Substitutions at a helical interface on a dimethyladenosine transferase

The target is a dimethyladenosine transferase from Paenibacillus popilliae, possibly a single domain of it. The surface that the binder covers is built mostly from helices, with a short loop region at its edge. It is a mixed surface: greasy and aromatic side chains form its middle, while lysine, arginine, glutamate and glutamine residues lie among and around them. A binder here must fill the nonpolar parts without leaving the charged ones badly matched.

Target sequence: MQTITNREQTQELSTDIHVITAEINAYKQIAGEAILEIGRRLKHVKENELIHGQYGNLLEAIEMDRSQAAKFAAYYTILSSRMYFCASNV

Starting binder sequence: GLEEAEAELSKFSDAEKDAVKDELGVDMDAFIKGTLTKSQLANVAFNLYNIEKYGDKLKKGRKIALKFFKILVKLDEAKKEEAEAAAA

Modelled complex:
Amino acid sequence: MQTITNREQTQELSTDIHVITAEINAYKQIAGEAILEIGRRLKHVKENELIHGQYGNLLEAIEMDRSQAAKFAAYYTILSSRMYFCASNV
Amino acid sequence: GLEEAEAELSKFSDAEKDAVKDELGVDMDAFIKGTLTKSQLANVAFNLYNIEKYGDKLKKGRKIALKFFKILVKLDEAKKEEAEAAAA
């Protein structure tokens, strides 16, 4: 499922350093979100492994070593536990 | 356990707390209180990934930030052990 992006790779870039800085920070944000979503999925598969070797086969298929996968899963697990959860009394 | 991890956190100097803030973009207090926003989470994840990906060239501040993250892992493990013991 793909939505239309407001940004195209073939367009000329801004000549304003402040605009470029904001754009790079936005892409850093997107990269961080992707790291967390990868970790979320790796954690999910590892904890719900119903087929023997399923997790290992997944890591081979996505060309990710176990050490890096463990770090991504830890980023998600630890950081999500430190996120503000809005209580109903707000 | 939990007491040990909390003691490790209390030993952080002001300079070390500043290093964590500089490297992860969030005060240590926000991590401890669990008040990170979704945007802050993403920023921290990006920074941790870069810190651990290029670890053999770490500056002092990045080593401090990684030490802090490892203490957070210890806290999570201690909380899980307490929850499992209570549920058993």
């Amino acid at each position: 499922m793909q939505t239309i992006t407001n940004r195209e790779q073939t367009q000329e870039l801004s000549t304003d350093i402040h605009v470029i800085t904001a754009e790079i920070n936005a892409y850093k944000q997107i990269a961080g979100e992707a790291i967390l979503e990868i970790g979320r999925r790796l954690k999910h598969v590892k904890e719900n492994e119903l087929i023997h070797g399923q997790y290992g086969n997944l890591l081979e298929a996505i060309e990710m070593d176990r050490s890096q996968a463990a770090k991504f899963a830890a980023y998600y697990t630890i950081l999500s536990s430190r996120m503000y959860f809005c209580a109903s009394n707000v | 356990g939990l007491e040990e991890a909390e003691a490790e956190l209390s030993k952080f100097s002001d300079a070390e707390k500043d290093a964590v803030k500089d490297e992860l973009g969030v005060d240590m207090d926000a991590f401890i209180k669990g008040t990170l926003t979704k945007s802050q989470l993403a920023n921290v994840a990006f920074n941790l990934y870069n810190i651990e990906k290029y670890g053999d060239k770490l500056k002092k501040g990045r080593k401090i930030a990684l030490k802090f993250f490892k203490i957070l892992v210890k806290l999570d493990e201690a909380k899980k052990e307490e929850a499992e013991a209570a549920a058993a």

The binder is an 88-residue helical minibinder, and it meets the target through three elements. Helix 4 lies along the target's K28, Q29, G32, E33, I35, L36, K71, F72 and Y75, using A42, A45, F46, L48, Y49 and E52. Helix 5 covers the target's A74, Y75 and I78 with F69, L72, V73 and D76. Between helices 3 and 4, the binder's F31, T35 and L36 make backbone hydrogen bonds to the target's R82, and L36 makes another to Y84. All structures and all effects on binding described here are computed by a prediction model; none has been measured in a laboratory. Each design modifies the best one so far, the incumbent, and replaces it only if it ranks better.

The first design carries the substitution D76E, in helix 5. It ranks better and becomes the incumbent. D76 packs on the target's I78; E76 keeps that contact and adds a hydrogen bond to S81. Glutamate has the same charge as aspartate but is longer, which probably lets it reach this polar neighbor.

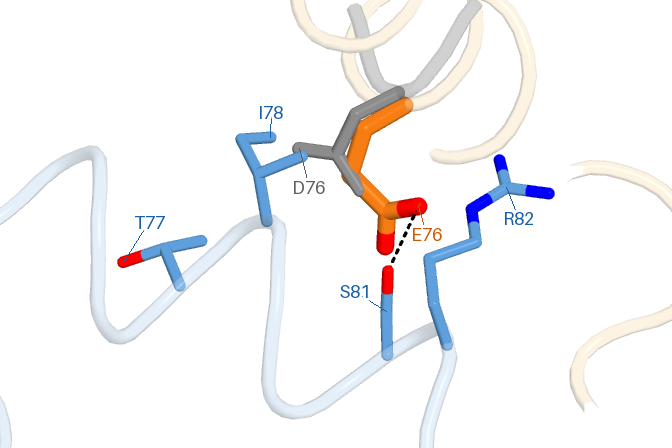
Close-up of D76E, with the old side chain gray, the new one orange and the target's T77, I78, S81 and R82 in blue. Only one of the repeated predictions is pictured each time, with dashes for its possible hydrogen bonds; the description keeps to bonds found in a majority of the models.

Next comes F69I, also in helix 5. This design ranks worse, and the incumbent stays. F69 packs on the target's A74, Y75, I78 and L79, whereas I69 keeps only I78. The smaller, non-aromatic side chain presumably covers too little of this greasy patch. Backbone hydrogen bonds from F31, T35 and L36 to R82 also disappear, though I32 gains one.

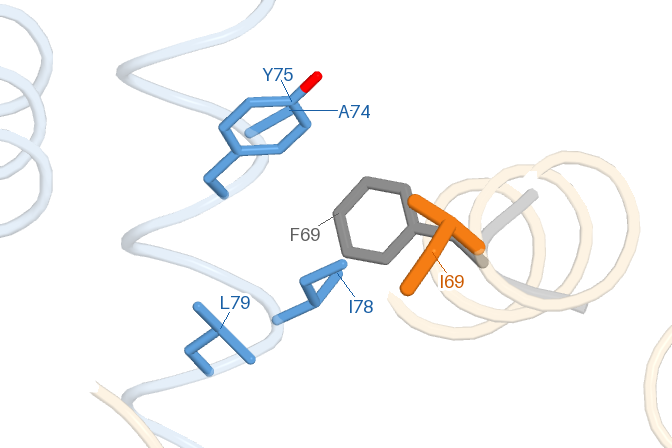
Close-up of F69I, with the target's A74, Y75, I78 and L79.

In helix 4, A42E places a long acidic side chain where the binder had a very small one. Predicted binding is weaker, so the substitution is dropped. A42 sits against the target's G32 and E33; E42 touches both and Q29 as well, but its negative charge now lies close to that of E33. Repulsion is a likely cost, and the added bulk may be another.

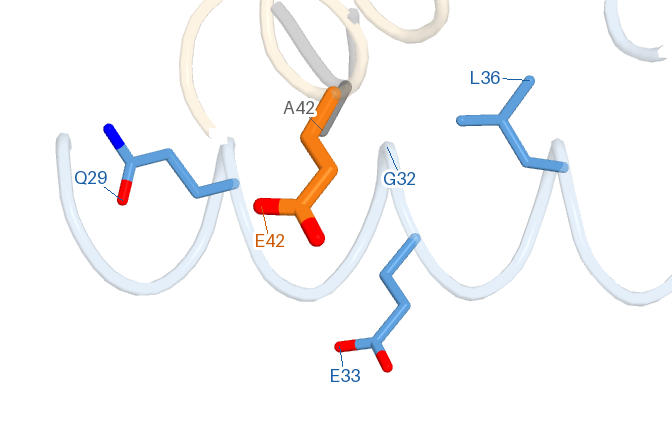
Close-up of A42E, with the target's Q29, G32, E33 and L36.

Two substitutions are then made together, E52K in helix 4 and K79A in helix 5. The complex is predicted to be strongly destabilized. E52 packs on the target's K71 and Y75 and hydrogen-bonds to Y75; K52 retains only the contact with K71, another lysine. K79 lies near R82, a like charge, and A79 has no steady contact. The loss at position 52, where a positive charge now faces K71, is the more plausible cause, but the pair does not separate the two effects.

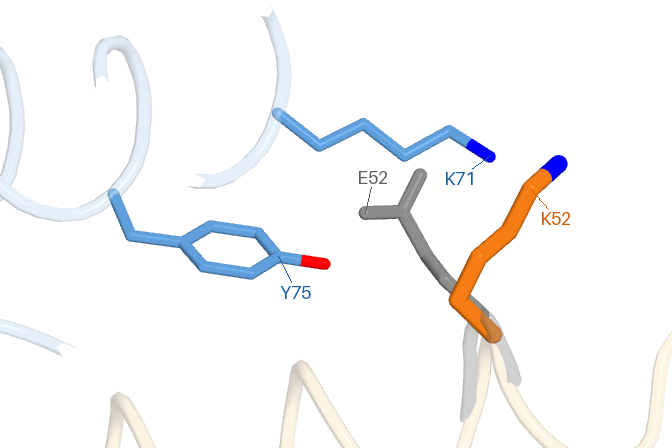
Close-up of E52K, with the target's K71 and Y75.

The substitution Y54N lies in helix 4, at a position with no steady target contact. With it, predicted affinity increases, and this design becomes the incumbent. N54 does not touch the target either. Elsewhere, the binder's N43 gains a hydrogen bond to Q29, and Y49 now packs on Q68. These changes accompany the gain, but the contacts do not show how position 54 would bring them about.

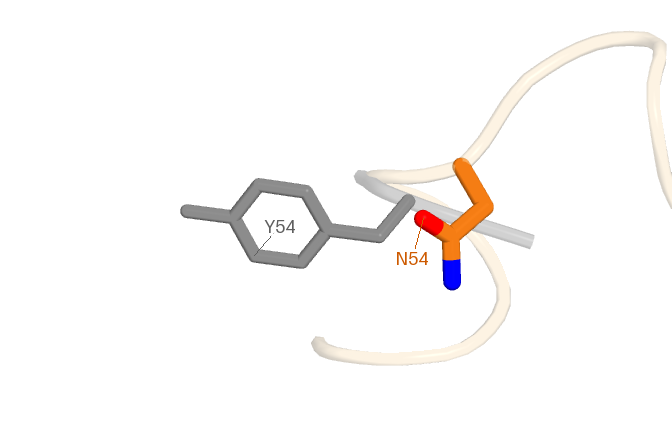
Close-up of Y54N, where no target residue is close enough to be drawn.

M28K, in helix 3, is another substitution away from the target. It ranks worse than the incumbent. Neither M28 nor K28 of the binder has a steady contact, yet three interactions vanish elsewhere: N43 with Q29, Y49 with Q68, and E76 with S81. Exchanging a nonpolar side chain for a charged one may disturb the binder itself, but the contacts leave the cause open.

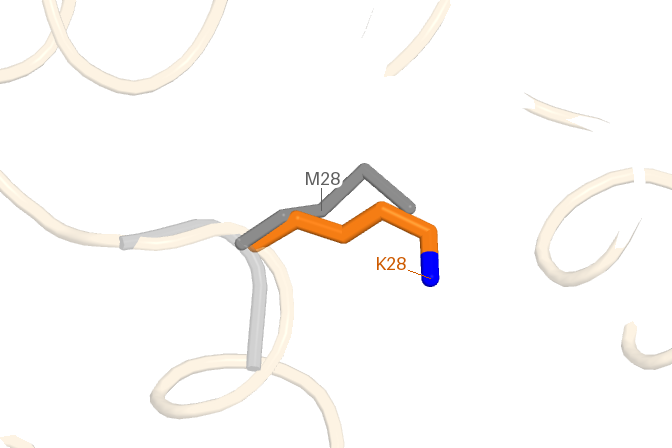
Close-up of M28K, where no target residue is close enough to be drawn.

F31Y and Y49F are tested as a pair, one adding a hydroxyl group in helix 3 and the other removing one in helix 4. The modelled interaction gets weaker. Position 31 keeps its backbone hydrogen bond to R82, and position 49 still packs on the target's I35, Q68 and F72. What disappears is the hydrogen bonding of S39 and N43 to Q29. Since the direct contacts barely change, they do not explain the result, and neither substitution can be blamed alone.

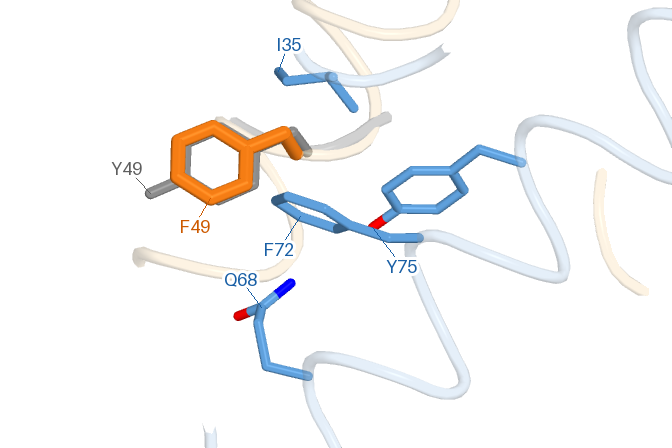
Close-up of Y49F, with the target's I35, Q68, F72 and Y75.

At the start of helix 4, S39A removes a hydroxyl group that faces the target. The design ranks about level with the incumbent, which is kept. S39 hydrogen-bonds to Q29 through both its backbone and its side chain; A39 only grazes that residue, and N43 loses its hydrogen bond to Q29 too. The polar contacts with Q29 therefore seem to contribute little to the predicted binding.

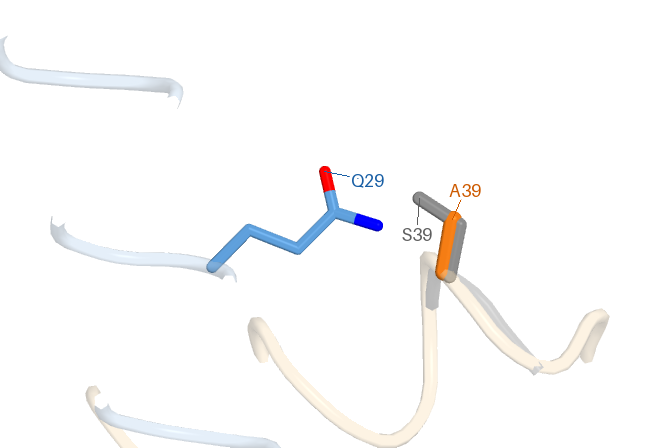
Close-up of S39A, with the target's Q29.

E76K returns to helix 5 and reverses the charge there. Predicted affinity decreases. E76 packs on I78 and hydrogen-bonds to S81, while K76 gives up that bond and packs on T77, I78 and M83. More contacts do not rescue it, perhaps because a positive charge is unwelcome near the target's R82. Backbone hydrogen bonds from T35 to R82 and from S39 to Q29 are also lost.

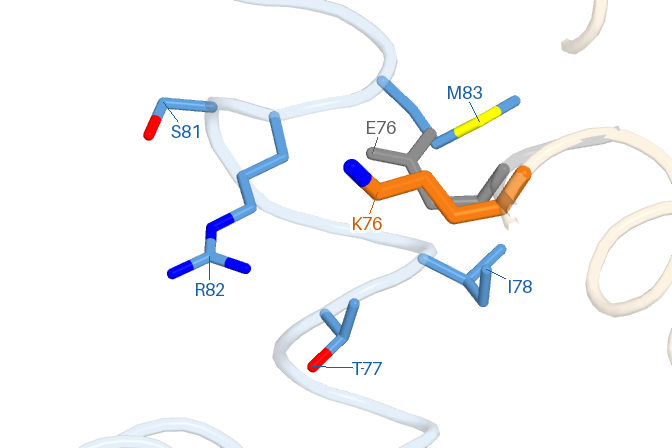
Close-up of E76K, with the target's T77, I78, S81, R82 and M83.

One turn earlier in the same helix, L72E exchanges a greasy side chain for an acidic one. Predicted binding is essentially unchanged, and the incumbent remains. L72 packs on I78; E72 gives this up and forms a salt bridge with R82. The new attraction between opposite charges may roughly offset the lost nonpolar contact. F31 gains packing on I78, L79 and R82, while the hydrogen bonds of N43 and E76 are lost.

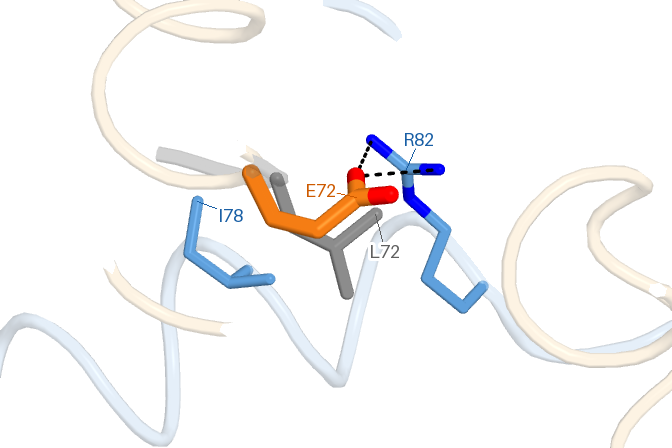
Close-up of L72E, with the target's I78 and R82.

L48Y puts a larger, aromatic side chain in the middle of helix 4. This design ranks far worse. L48 packs on the target's Y75, but the model cannot place Y48 with any confidence. Tyrosine is bulkier than leucine and carries a polar group, so it may not fit the space that leucine fills, though an uncertain placement supports only a cautious reading.

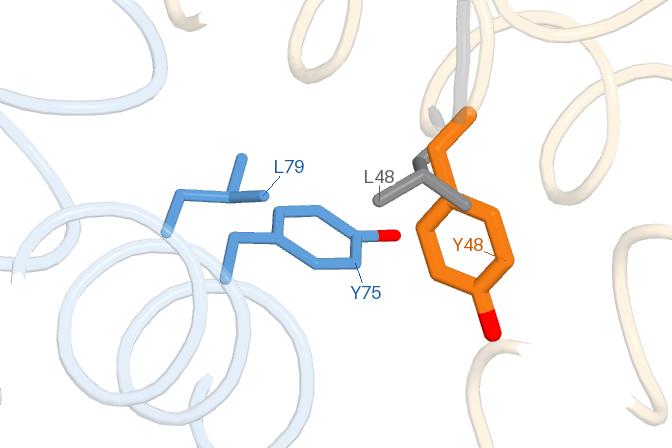
Close-up of L48Y, with the target's Y75 and L79.

The next design combines L36Q, in the loop before helix 4, with L75F, in helix 5. Its predicted affinity drops sharply. L36 makes backbone hydrogen bonds to R82 and Y84; Q36 has neither and merely brushes R82. L75 just reaches R82, and F75 has no steady contact. T35 loses its backbone bond to R82 as well, while I32 gains one. The polar side chain at position 36 may suit the site poorly, but L75F could share the blame.

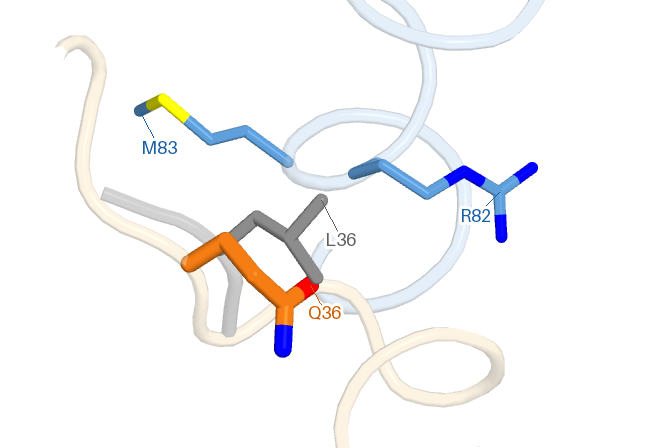
Close-up of L36Q, with the target's R82 and M83.

E52L and L72I are introduced together, in helices 4 and 5. The complex is again predicted to be much less stable. L52 still packs on Y75 but loses the hydrogen bond to it and the contact with K71. I72 has only marginal contact with I78 and R82, where L72 packed firmly on I78. An uncharged side chain cannot offer K71 an opposite charge, a probable cost, yet the share of each substitution is unknown.

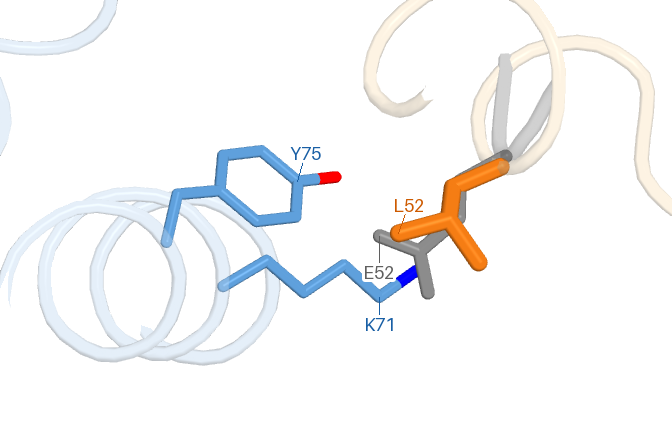
Close-up of E52L, with the target's K71 and Y75.

L36E alters the loop before helix 4 by itself. It ranks far worse. As with glutamine, the backbone hydrogen bonds to R82 and Y84 vanish and the side chain only skims R82. T35 loses its bond to R82 too. Even a charge opposite to that of R82 does not compensate, which suggests that this position needs a nonpolar side chain.

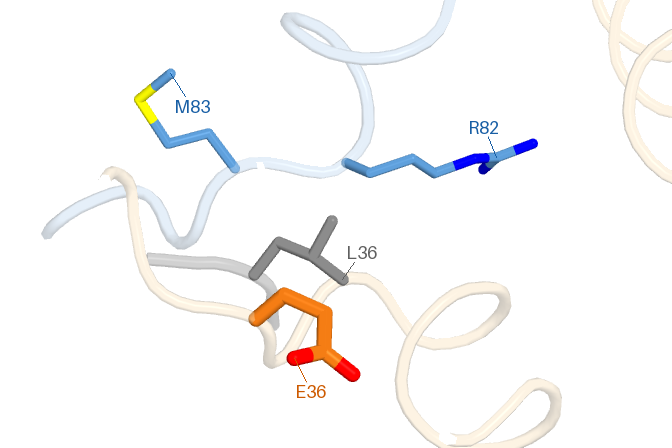
Close-up of L36E, with the target's R82 and M83.

E76D restores the original, shorter acid in helix 5. It ranks about the same as the incumbent. D76 keeps the packing on I78 but loses the hydrogen bond to S81. In this background, then, that bond seems to matter little, which weakens it as an explanation for the earlier gain from D76E.

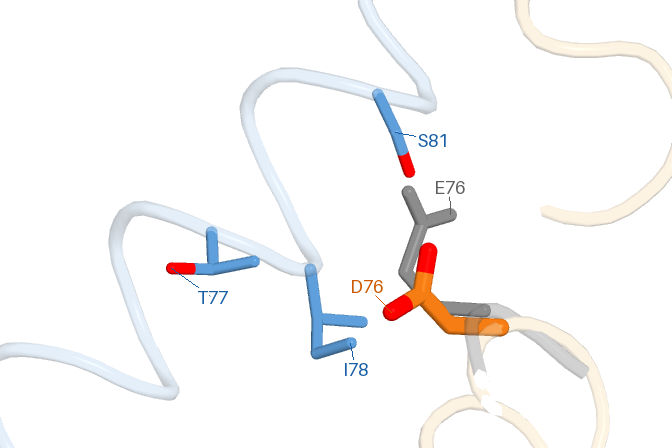
Close-up of E76D, with the target's T77, I78 and S81.

L41P, in the first turn of helix 4, is paired with E76I in helix 5. This design ranks better and becomes the incumbent. P41 keeps the contact with M83 but not the one with L79, which F31 and F69 now cover. I76 drops the hydrogen bond to S81 and packs on I78 and R82. I32 also gains a backbone hydrogen bond to R82. A nonpolar side chain at position 76 plausibly suits I78, but the pair does not show which substitution brings the gain.

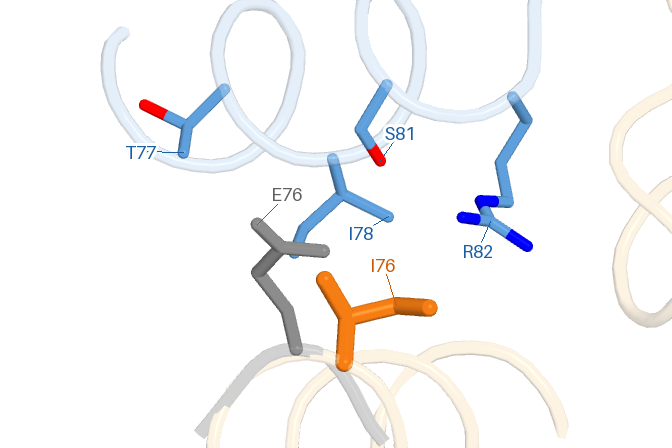
Close-up of E76I, with the target's T77, I78, S81 and R82.

A42Q places a long, uncharged side chain at position 42 of helix 4. Predicted binding is far weaker. Q42 touches Q29 as well as G32 and E33, the two residues that A42 already meets, while F69 loses its packing on L79. Because glutamine has no charge to clash with E33, size looks like the problem common to both larger side chains tried here.

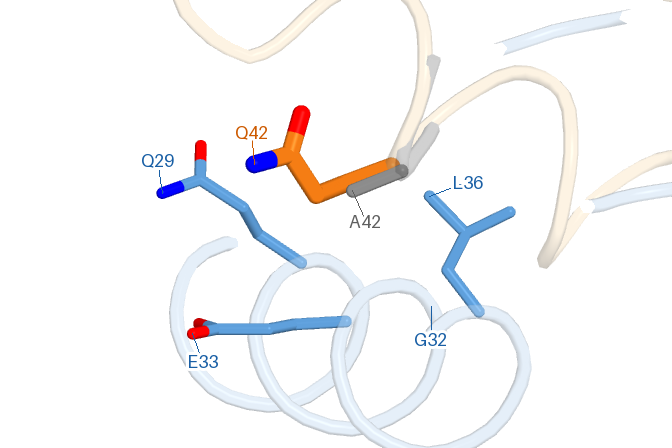
Close-up of A42Q, with the target's Q29, G32, E33 and L36.

The best design overall is therefore the one carrying L41P, Y54N and D76I relative to the start, and it is predicted to bind far better than the starting binder.

Best binder sequence: GLEEAEAELSKFSDAEKDAVKDELGVDMDAFIKGTLTKSQPANVAFNLYNIEKNGDKLKKGRKIALKFFKILVKLIEAKKEEAEAAAA

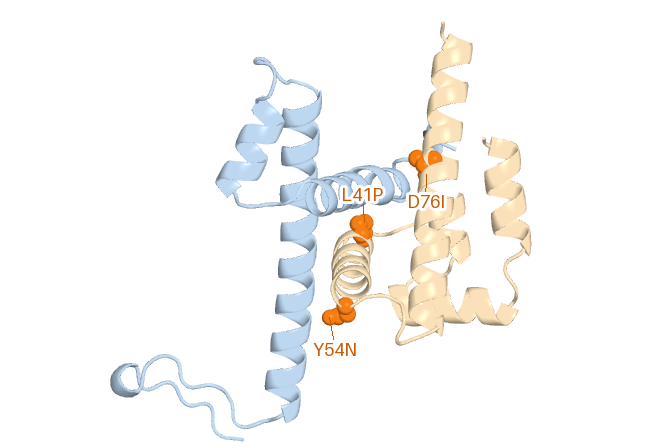
The whole final complex, with the target pale blue, the binder pale orange and the side chains that differ from the start shown as orange spheres.

For this target, the predictions favor a binder that keeps a greasy core against the nonpolar residues and matches charge around it. In the binder's helix 5, F69 should stay large and aromatic to cover Y75, I78 and L79. Position 72 accepts either leucine, against I78, or glutamate, paired with R82. Position 76 tolerates either acid and probably favors isoleucine, though that came with L41P; lysine is best avoided there. In the loop, L36 should remain nonpolar, since glutamate alone is very costly and glutamine fails in company. In helix 4, position 42 should stay as small as alanine beside G32 and E33, and L48 should not become tyrosine. E52 is best kept acidic near K71 and Y75, although both replacements were tested alongside another change. The hydrogen bonds to Q29 and S81 appear dispensable. Finally, residues that never touch the target still matter: Y54N helps and M28K hurts in the predictions, for reasons that the contacts do not reveal.